Researcher: The target is a Coprobacter peptidase, possibly one domain of it: MDAQIREIKRQFRMAMNGIVSTSMREKGMDYKINFGLTLPLIKRIAERYSPNAELAELLWKENIRESKILATLLYPAQELTPEIMQHWADTIVYREIADMCCMNLFDKVPFALDKALKWISSDNEMLRYTGFQLIARLAMTQNVFTAEVPICIMDIINTNAGSFSTTTLHAAINCVKRILQIDRPTALTIKTAIESWKNHSPLNKSIAEDIMDEFCFLYSEPIV

The starting design is a 63-residue minibinder: MFEFEDKEEAKRALVEYVLRNWGPADSGVSSIEVESLDDEEFFELFKMYTGGSISFEDFKKRR

Predicted structure:
């Protein structure tokens, strides 16, 4: 494993783009080490290796942007347990890495939705963010939500939106917008759930208006 | 040049899609990175962010 890690790091160094890594740092992505590789290039590096849980765990432990992204590509989803998934999620520091976990790995396990629902209910800001991004991913790529799921999500948002950071609130609203796109019955469930929000806080009223604007865009105008 | 293969419009549309759906925190899809991609790389980035939920042909029909 150590020889593979050294070779992978050599590949990162050879492909380094200082302009990209500087741009990311200026936007607040202050990774300890960032080689500025594009996601397609990181994916091409991943394709040189077979999926391997031990290799992926070693890569995840490195304090390197590209190494963590590569870990999400190389961890075999079939071997991911709820406990390992939770441990990775608990160690996420950067929202980009949360997005990569959701996009490449977490969306591929059967317990993904159950985990995400627990995360958006927690008081941990990064877990809240990651949970909403995971639900949004599941809504975009898998269409199997029971009717109770949108209701549960809306209840969590209604209760907790005042405690969300701005970034988490944005992720929550985007999550709802992705669920609206699933089908009209699901969207109507959300519309019904937010009808009472106009009598809640000014924040919850504002969120409901944003959601209704999206509903009207999707279903009240010719969309197709 | 054929509109079906307008790379500059497709790249801009992808950046806008990512910003709308994933937010600024995923700056790995900034215009700097997207402008440097060849066709195969661009298509891979598109598939990563859309999860295959929309065909590239339908994506290209956006306003």
């Amino acid at each position: 494993m150590d020889a593979q890690i050294r070779e992978i790091k050599r590949q990162f160094r050879m492909a380094m783009n200082g302009i990209v890594s500087t741009s990311m740092r200026e936007k607040g992505m202050d990774y300890k080490i960032n080689f500025g590789l594009t996601l397609p290039l990181i994916k091409r590096i991943a394709e040189r290796y077979s999926p391997n849980a031990e290799l992926a765990e070693l890569l995840w432990k490195e304090n390197i942007r590209e190494s963590k992204i590569l870990a999400t590509l190389l961890y075999p989803a079939q071997e991911l347990t709820p406990e390992i998934m939770q441990h990775w999620a608990d160690t996420i520091v950067y929202r980009e890495i949360a997005d990569m976990c959701c996009m490449n790995l977490f969306d591929k396990v059967p317990f993904a939705l159950d985990k995400a629902l627990k995360w958006i209910s927690s008081d941990n800001e990064m877990l809240r963010y990651t949970g909403f991004q995971l639900i949004a991913r599941l809504a975009m790529t898998q269409n199997v939500f029971t009717a109770e799921v949108p209701i549960c999500i809306m209840d969590i948002i209604n209760t907790n939106a005042g405690s969300f950071s701005t970034t988490t609130l944005h992720a929550a609203i985007n999550c709802v917008k992705r669920i609206l796109q699933i089908d009209r019955p699901t969207a109507l469930t959300i519309k019904t759930a937010i009808e009472s929000w106009k009598n809640h806080s000014p924040l919850n009223k504002s969120i409901a208006e944003d959601i209704m604007d999206e509903f009207c865009f999707l279903y009240s105008e010719p969309i197709v | 040049m054929f509109e079906f293969e307008d790379k500059e419009e497709a790249k801009r549309a992808l950046v806008e899609y990512v910003l709308r759906n994933w937010g600024p925190a995923d700056s790995g899809v900034s215009s700097i990175e997207v402008e440097s991609l060849d066709d195969e790389e661009f298509f891979e980035l598109f598939k990563m962010y859309t999860g295959g939920s929309i065909s590239f042909e339908d994506f290209k029909k956006r306003r």

Where do they meet?

Modeller: The structures and binding changes here are all computed, not measured. On binder helix 1, W22 rests against target D99, M103, Q133, R137 and M140, while N21 hydrogen-bonds to target R178. Helix 2 reaches target V20 and T38. On helix 3, L45, M48 and Y49 cover a greasy patch formed by target L39, P40 and M103, and binder E41 and E44 form salt bridges with target R44 and K43.

Researcher: Is L19K/D26S/E40D tolerated in the binder without loss of affinity?

Modeller: Yes, and predicted affinity even improves, so this mutant becomes the incumbent. Binder D26 grazes target E96 and D99, whereas serine grazes only D99. Removing a negative charge beside two acids plausibly eases repulsion. Positions 19 and 40 make no lasting target contact, but the three effects aren't separated.

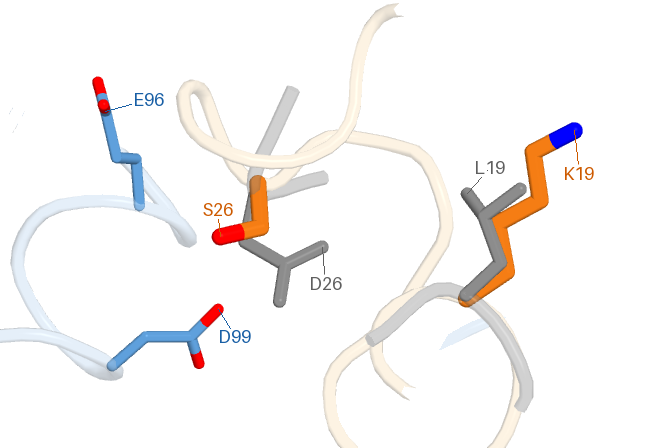
D26S and L19K, with old side chains gray, new ones orange, and target E96 and D99 blue. Throughout, dashed lines are the polar contacts of just the one model drawn; only those that persist from model to model count as bonds in the text.

Researcher: Up, down or flat: how does M48K/S53F affect binding?

Modeller: Sharply down in the prediction. The incumbent's M48 lies against target L39 and M103, and its S53 against target M140, but the mutant cannot be placed reliably. Burying a charged lysine in that greasy patch is a likely cost, though the bulky phenylalanine may also matter.

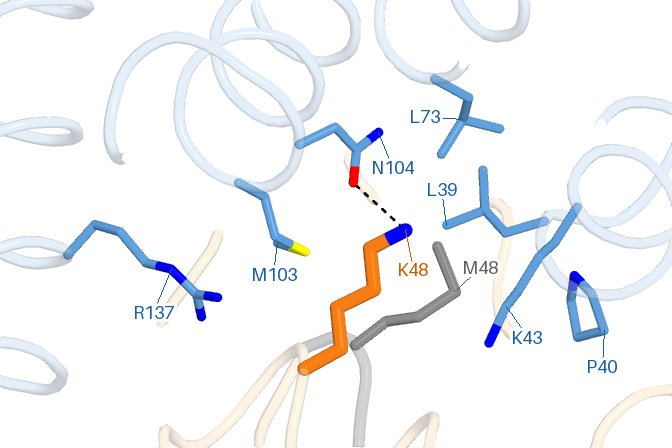
M48K with target L39, M103, R137 and their neighbours.

Researcher: Characterise the binding outcome of E44P/S53D.

Modeller: Greatly impaired predicted binding, with no dependable bound arrangement. Proline cannot keep binder E44's salt bridge to target K43 and may disrupt helix 3. Aspartate puts a charge where binder S53 meets the nonpolar target M140. Either could be responsible.

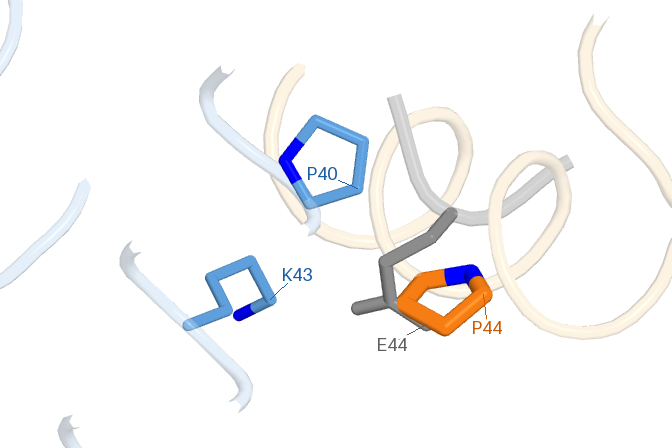
E44P with target P40 and K43.

Researcher: How would E33D/R63T change engagement with the target?

Modeller: It is expected to weaken engagement. Binder E33 touches target V20, and binder R63 forms a salt bridge with target E214. Neither replacement holds a contact, presumably because aspartate has less reach and threonine lacks both the length and the charge.

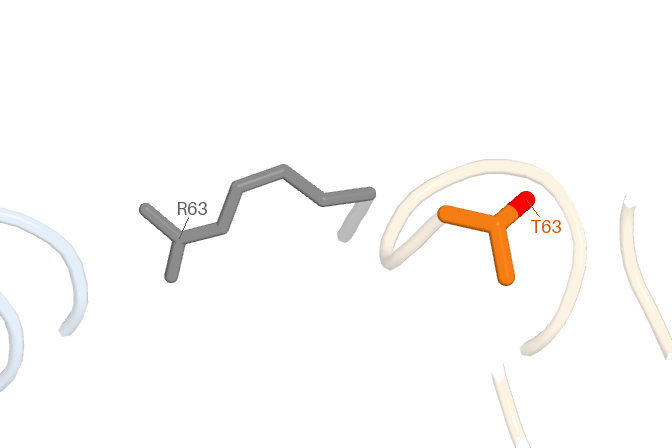
R63T, with the old binder overlaid on the new pose and no target residue near enough to draw.

Researcher: Is Y17W/R20K tolerated without losing affinity?

Modeller: Yes, modelled affinity rises, and both substitutions are carried forward. Binder Y17 only brushes target M140, while the larger tryptophan settles against it, a reasonable match of aromatic ring and methionine. Binder K20 keeps arginine's light touch on target N174 and also skims R178. Elsewhere, binder Y49 gains a backbone hydrogen bond to target R137, and the salt bridge to target E214 goes. The tryptophan is a plausible but unconfirmed source of the gain.

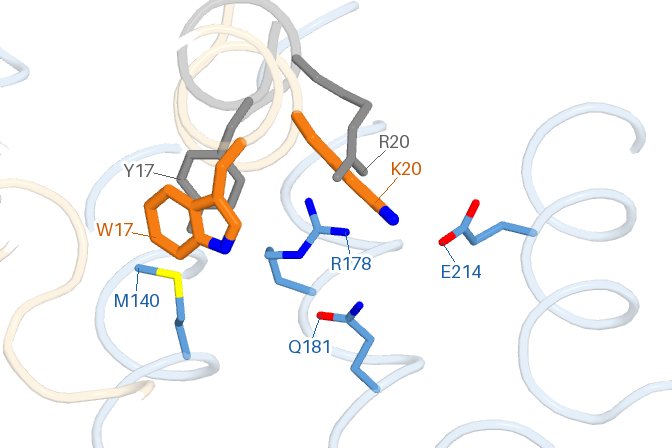
R20K and Y17W with target M140, R178, Q181 and E214.

Researcher: Does binding go up, down or stay flat with N21F/S53G?

Modeller: Down, as computed. Binder F21 contacts target A136, M140, N174 and R178, but gives up asparagine's hydrogen bond to R178. Glycine retains little of binder S53's contact with target M140, and binder M48 leaves target M103. The added bulk apparently fails to repay these losses.

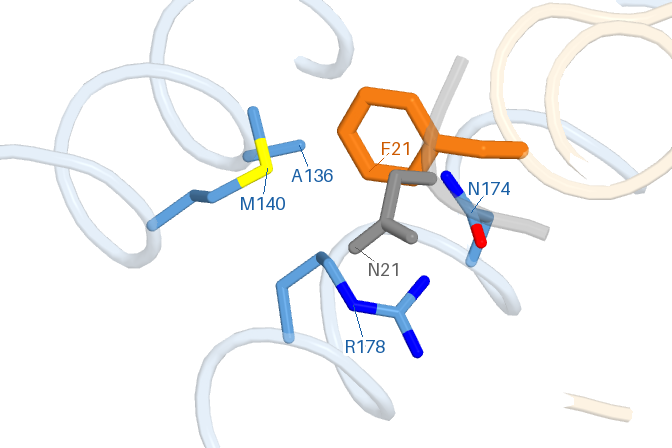
N21F with target A136, M140, N174 and R178.

Researcher: What is the binding outcome of N21V/M48F?

Modeller: Predicted binding is severely impaired. Valine touches target R178 but cannot replace the hydrogen bond. Binder F48 keeps methionine's partners, target L39 and M103, and adds M100 and N104. Meanwhile, binder E44 switches its salt bridge from target K43 to R44, and binder Y49 loses its bond to target R137. The rigid ring may fit less well than flexible methionine, although both mutants at position 21 also point to a need for asparagine.

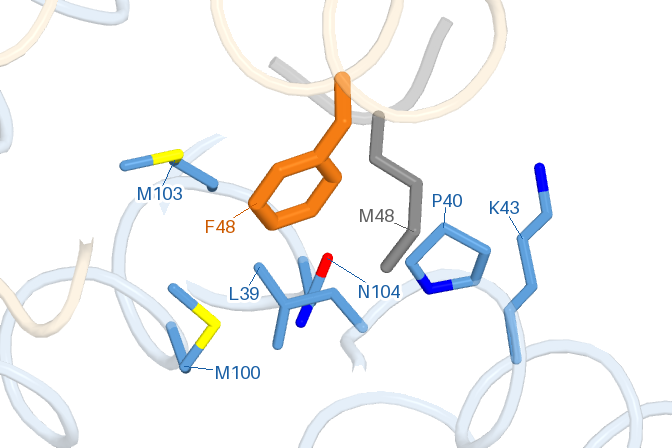
M48F with target L39, M100, M103, N104 and their neighbours.

Researcher: What would S36V/F43D do to engagement?

Modeller: It strengthens modelled engagement and becomes the incumbent. Binder S36 has no stable partner, whereas valine meets target V20, a natural hydrophobic pairing. Along the same helix, A25 gains target R95, and I32 gains target M24 and K27. Binder M48's backbone bond to target R137 is lost, as is binder S53's contact with target M140. Helix 2 seems better seated, though F43D could contribute indirectly despite making no lasting contact.

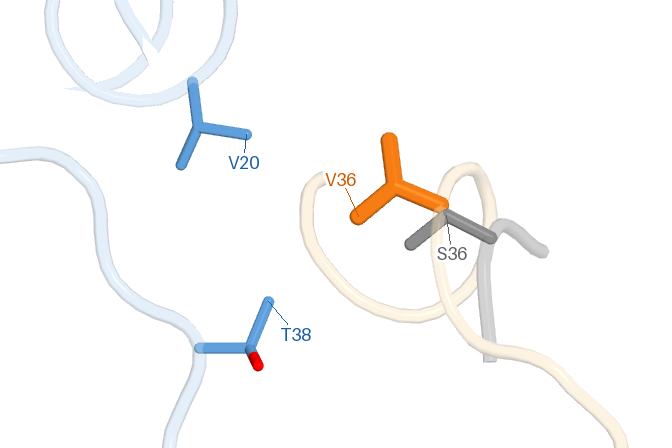
S36V with target V20 and T38.

Researcher: Can the binder take L14F/K47L without loss of affinity?

Modeller: No, predicted affinity falls steeply. Neither position holds the target before or after, so direct contacts don't explain it. Binder V29 loses target M29 and E96, and binder N21 loses a backbone bond to target N174, suggesting an indirect effect on how the helices sit.

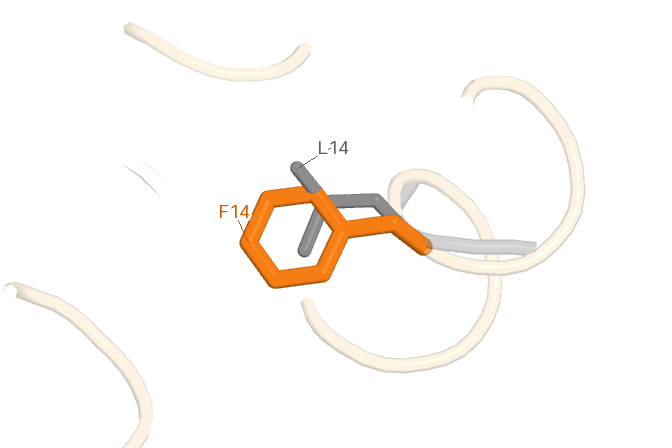
L14F, with no target residue within drawing range.

Researcher: Up, down or flat for E3D/G28A/S30V?

Modeller: About flat in the prediction, so the incumbent stays. Binder G28 skims target K27 and M29, and alanine makes fuller contact with K27. Positions 3 and 30 have no steady partner either way. Binder E33 gains a salt bridge to target R65 and binder M48 loses target K43, with no evident net benefit.

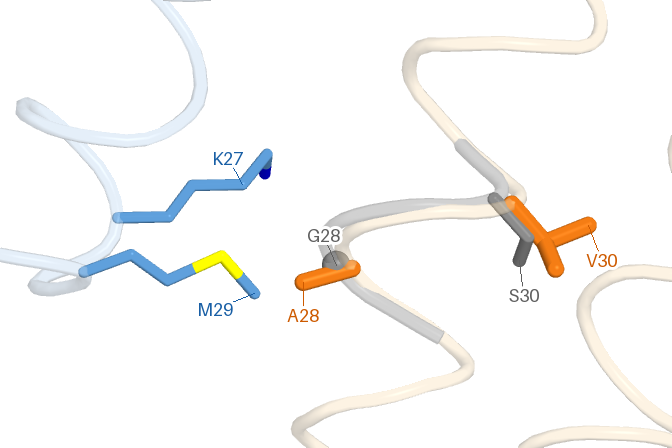
G28A and S30V with target K27 and M29.

Researcher: How would you characterise binding for S31Q/L37Y/R62K?

Modeller: Impaired, by the computation. Where binder S31 grazes target K27, glutamine reaches target M29 and hydrogen-bonds to E96. Tyrosine keeps leucine's contacts with target T38 and P40. Lysine escapes binder R62's closeness to the similarly charged target R178, but loses its hydrogen bond to target Q181. The whole binder shifts and its N21 no longer bonds to target R178, which may outweigh the new contacts.

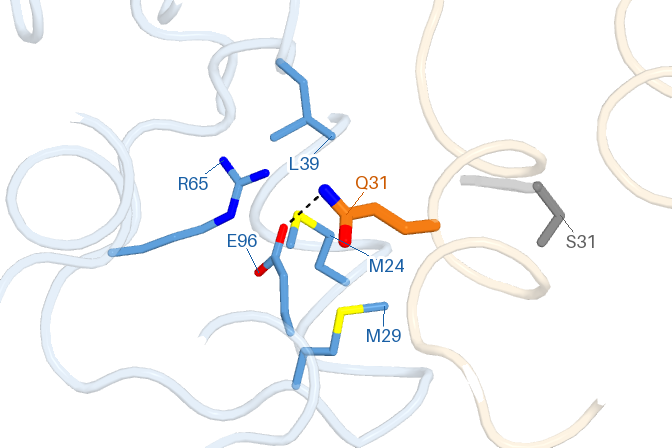
S31Q with target M24, M29, L39, R65 and E96, the old binder overlaid on the new pose.

Researcher: How would G28A/K47L alter engagement?

Modeller: It is predicted to weaken engagement greatly. Alanine loses glycine's faint contacts, and position 47 still has no stable partner. The binder moves, breaking a hydrogen bond between its S26 and target D99, along with its A25 contact to target R95. K47L is the suspect, since it appears in two heavy losses while G28A appears in a neutral mutant.

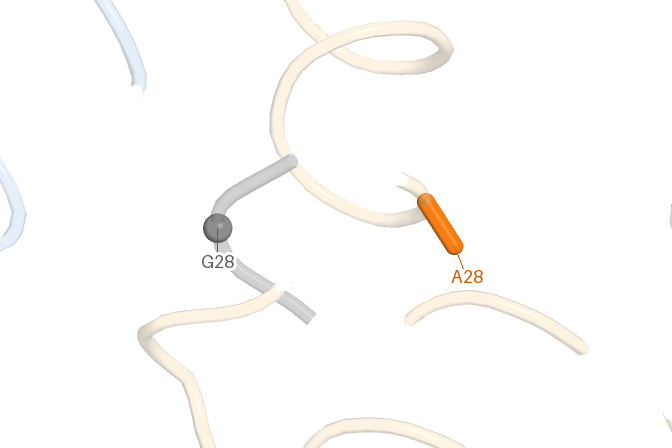
G28A, with the old binder superimposed on the new pose and no target residue close enough to show.

Researcher: Is E9D/I54M tolerated with affinity intact?

Modeller: No, computed affinity drops a long way. Neither position engages the target in either form, yet binder V29 loses target M29 and E96, and binder I32 loses target M24. Altered packing within the binder might unseat helix 2, but the contacts reveal no cause.

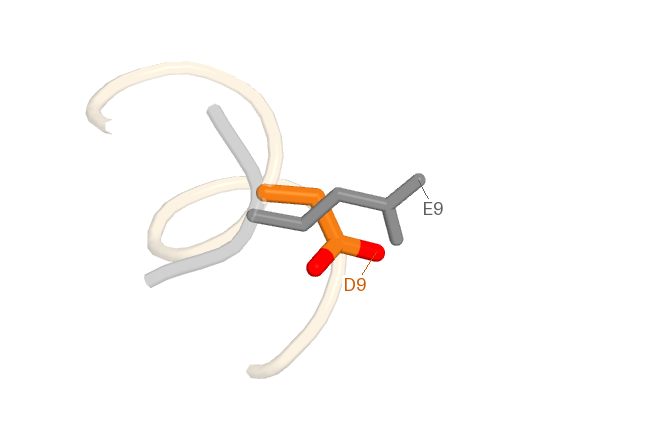
E9D, with no target residue near enough to draw.

Researcher: Is binding up, down or flat with E9D/L14F?

Modeller: Essentially flat, as modelled, and the incumbent stands. Both positions still lack a steady target contact. Because these two substitutions are tolerated together, suspicion for the earlier losses falls on their respective companions, I54M and K47L, although neither appears alone.

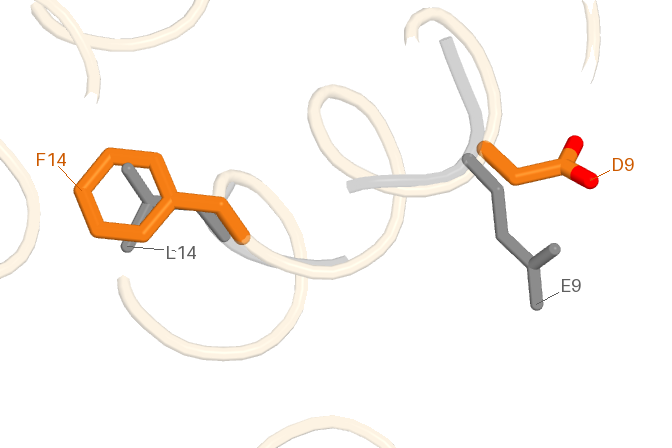
E9D and L14F, with no target residue in drawing range.

Researcher: Characterise binding with S31A/F46I.

Modeller: Predicted binding is about unchanged, and the mutant is not kept. Alanine drops binder S31's slight touch on target K27, and position 46 has no lasting target contact with either side chain. The serine hydroxyl seems dispensable.

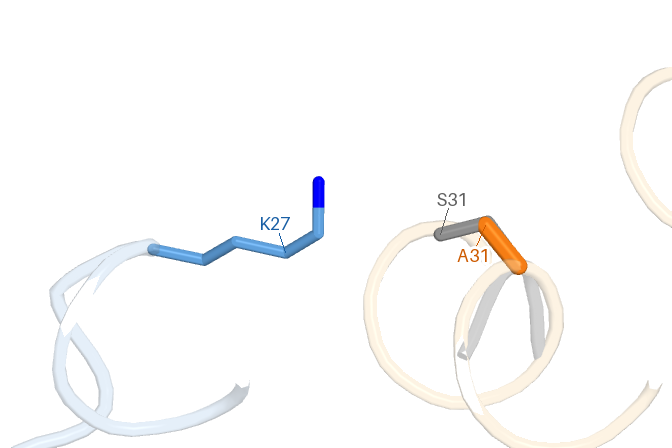
S31A with target K27.

Researcher: How would S26E/E44L/Y49F change engagement?

Modeller: It greatly weakens expected engagement, leaving no trustworthy pose. In the incumbent, S26 hydrogen-bonds to target D99, E44 pairs with target K43, and Y49 lies on target L39 and M103. The mutant restores an acid beside an acid, removes the salt bridge's negative partner and deletes the tyrosine hydroxyl. Any of these may contribute.

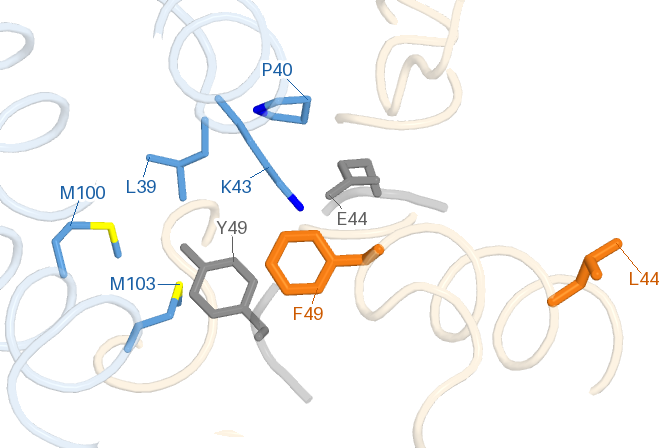
Y49F and E44L with target L39, P40, K43, M100 and M103, the mutant overlaid on the earlier design's pose.

Researcher: Which design comes out best overall?

Modeller: The one carrying Y17W/L19K/R20K/D26S/S36V/E40D/F43D. Its predicted binding is far better than the starting design's, and its interface is confidently modelled.

Its sequence is: MFEFEDKEEAKRALVEWVKKNWGPASSGVSSIEVEVLDDDEFDELFKMYTGGSISFEDFKKRR

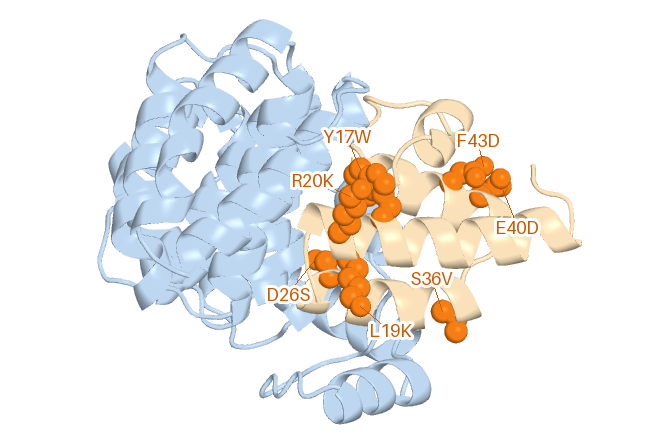
The final complex, with the target pale blue, the binder pale orange and side chains that differ from the start as orange spheres.

Researcher: What does this target want from a binder?

Modeller: The predictions favor hydrophobic cover from all three helices. On helix 1, that means tryptophans at 17, against target M140, and 22, against target D99, M103 and R137. On helix 2, aliphatic V29, I32 and V36 cover target V20, M24 and M29. On helix 3, L45, flexible M48 and aromatic Y49 cover target L39, P40 and M103.

They also favor specific polar partners: binder N21 for target N174 and R178, a small neutral S26 for target D99, the reach of E33 for the backbone of target L39, and acidic E44 for target K43.

Because the substitutions come in groups, what to avoid is an inference: an acid at binder position 26, a nonpolar residue at 21, a charge or ring at 48, and proline or leucine at 44. The predictions also favor keeping binder K47 and I54, which appear to matter even without a steady hold on the target.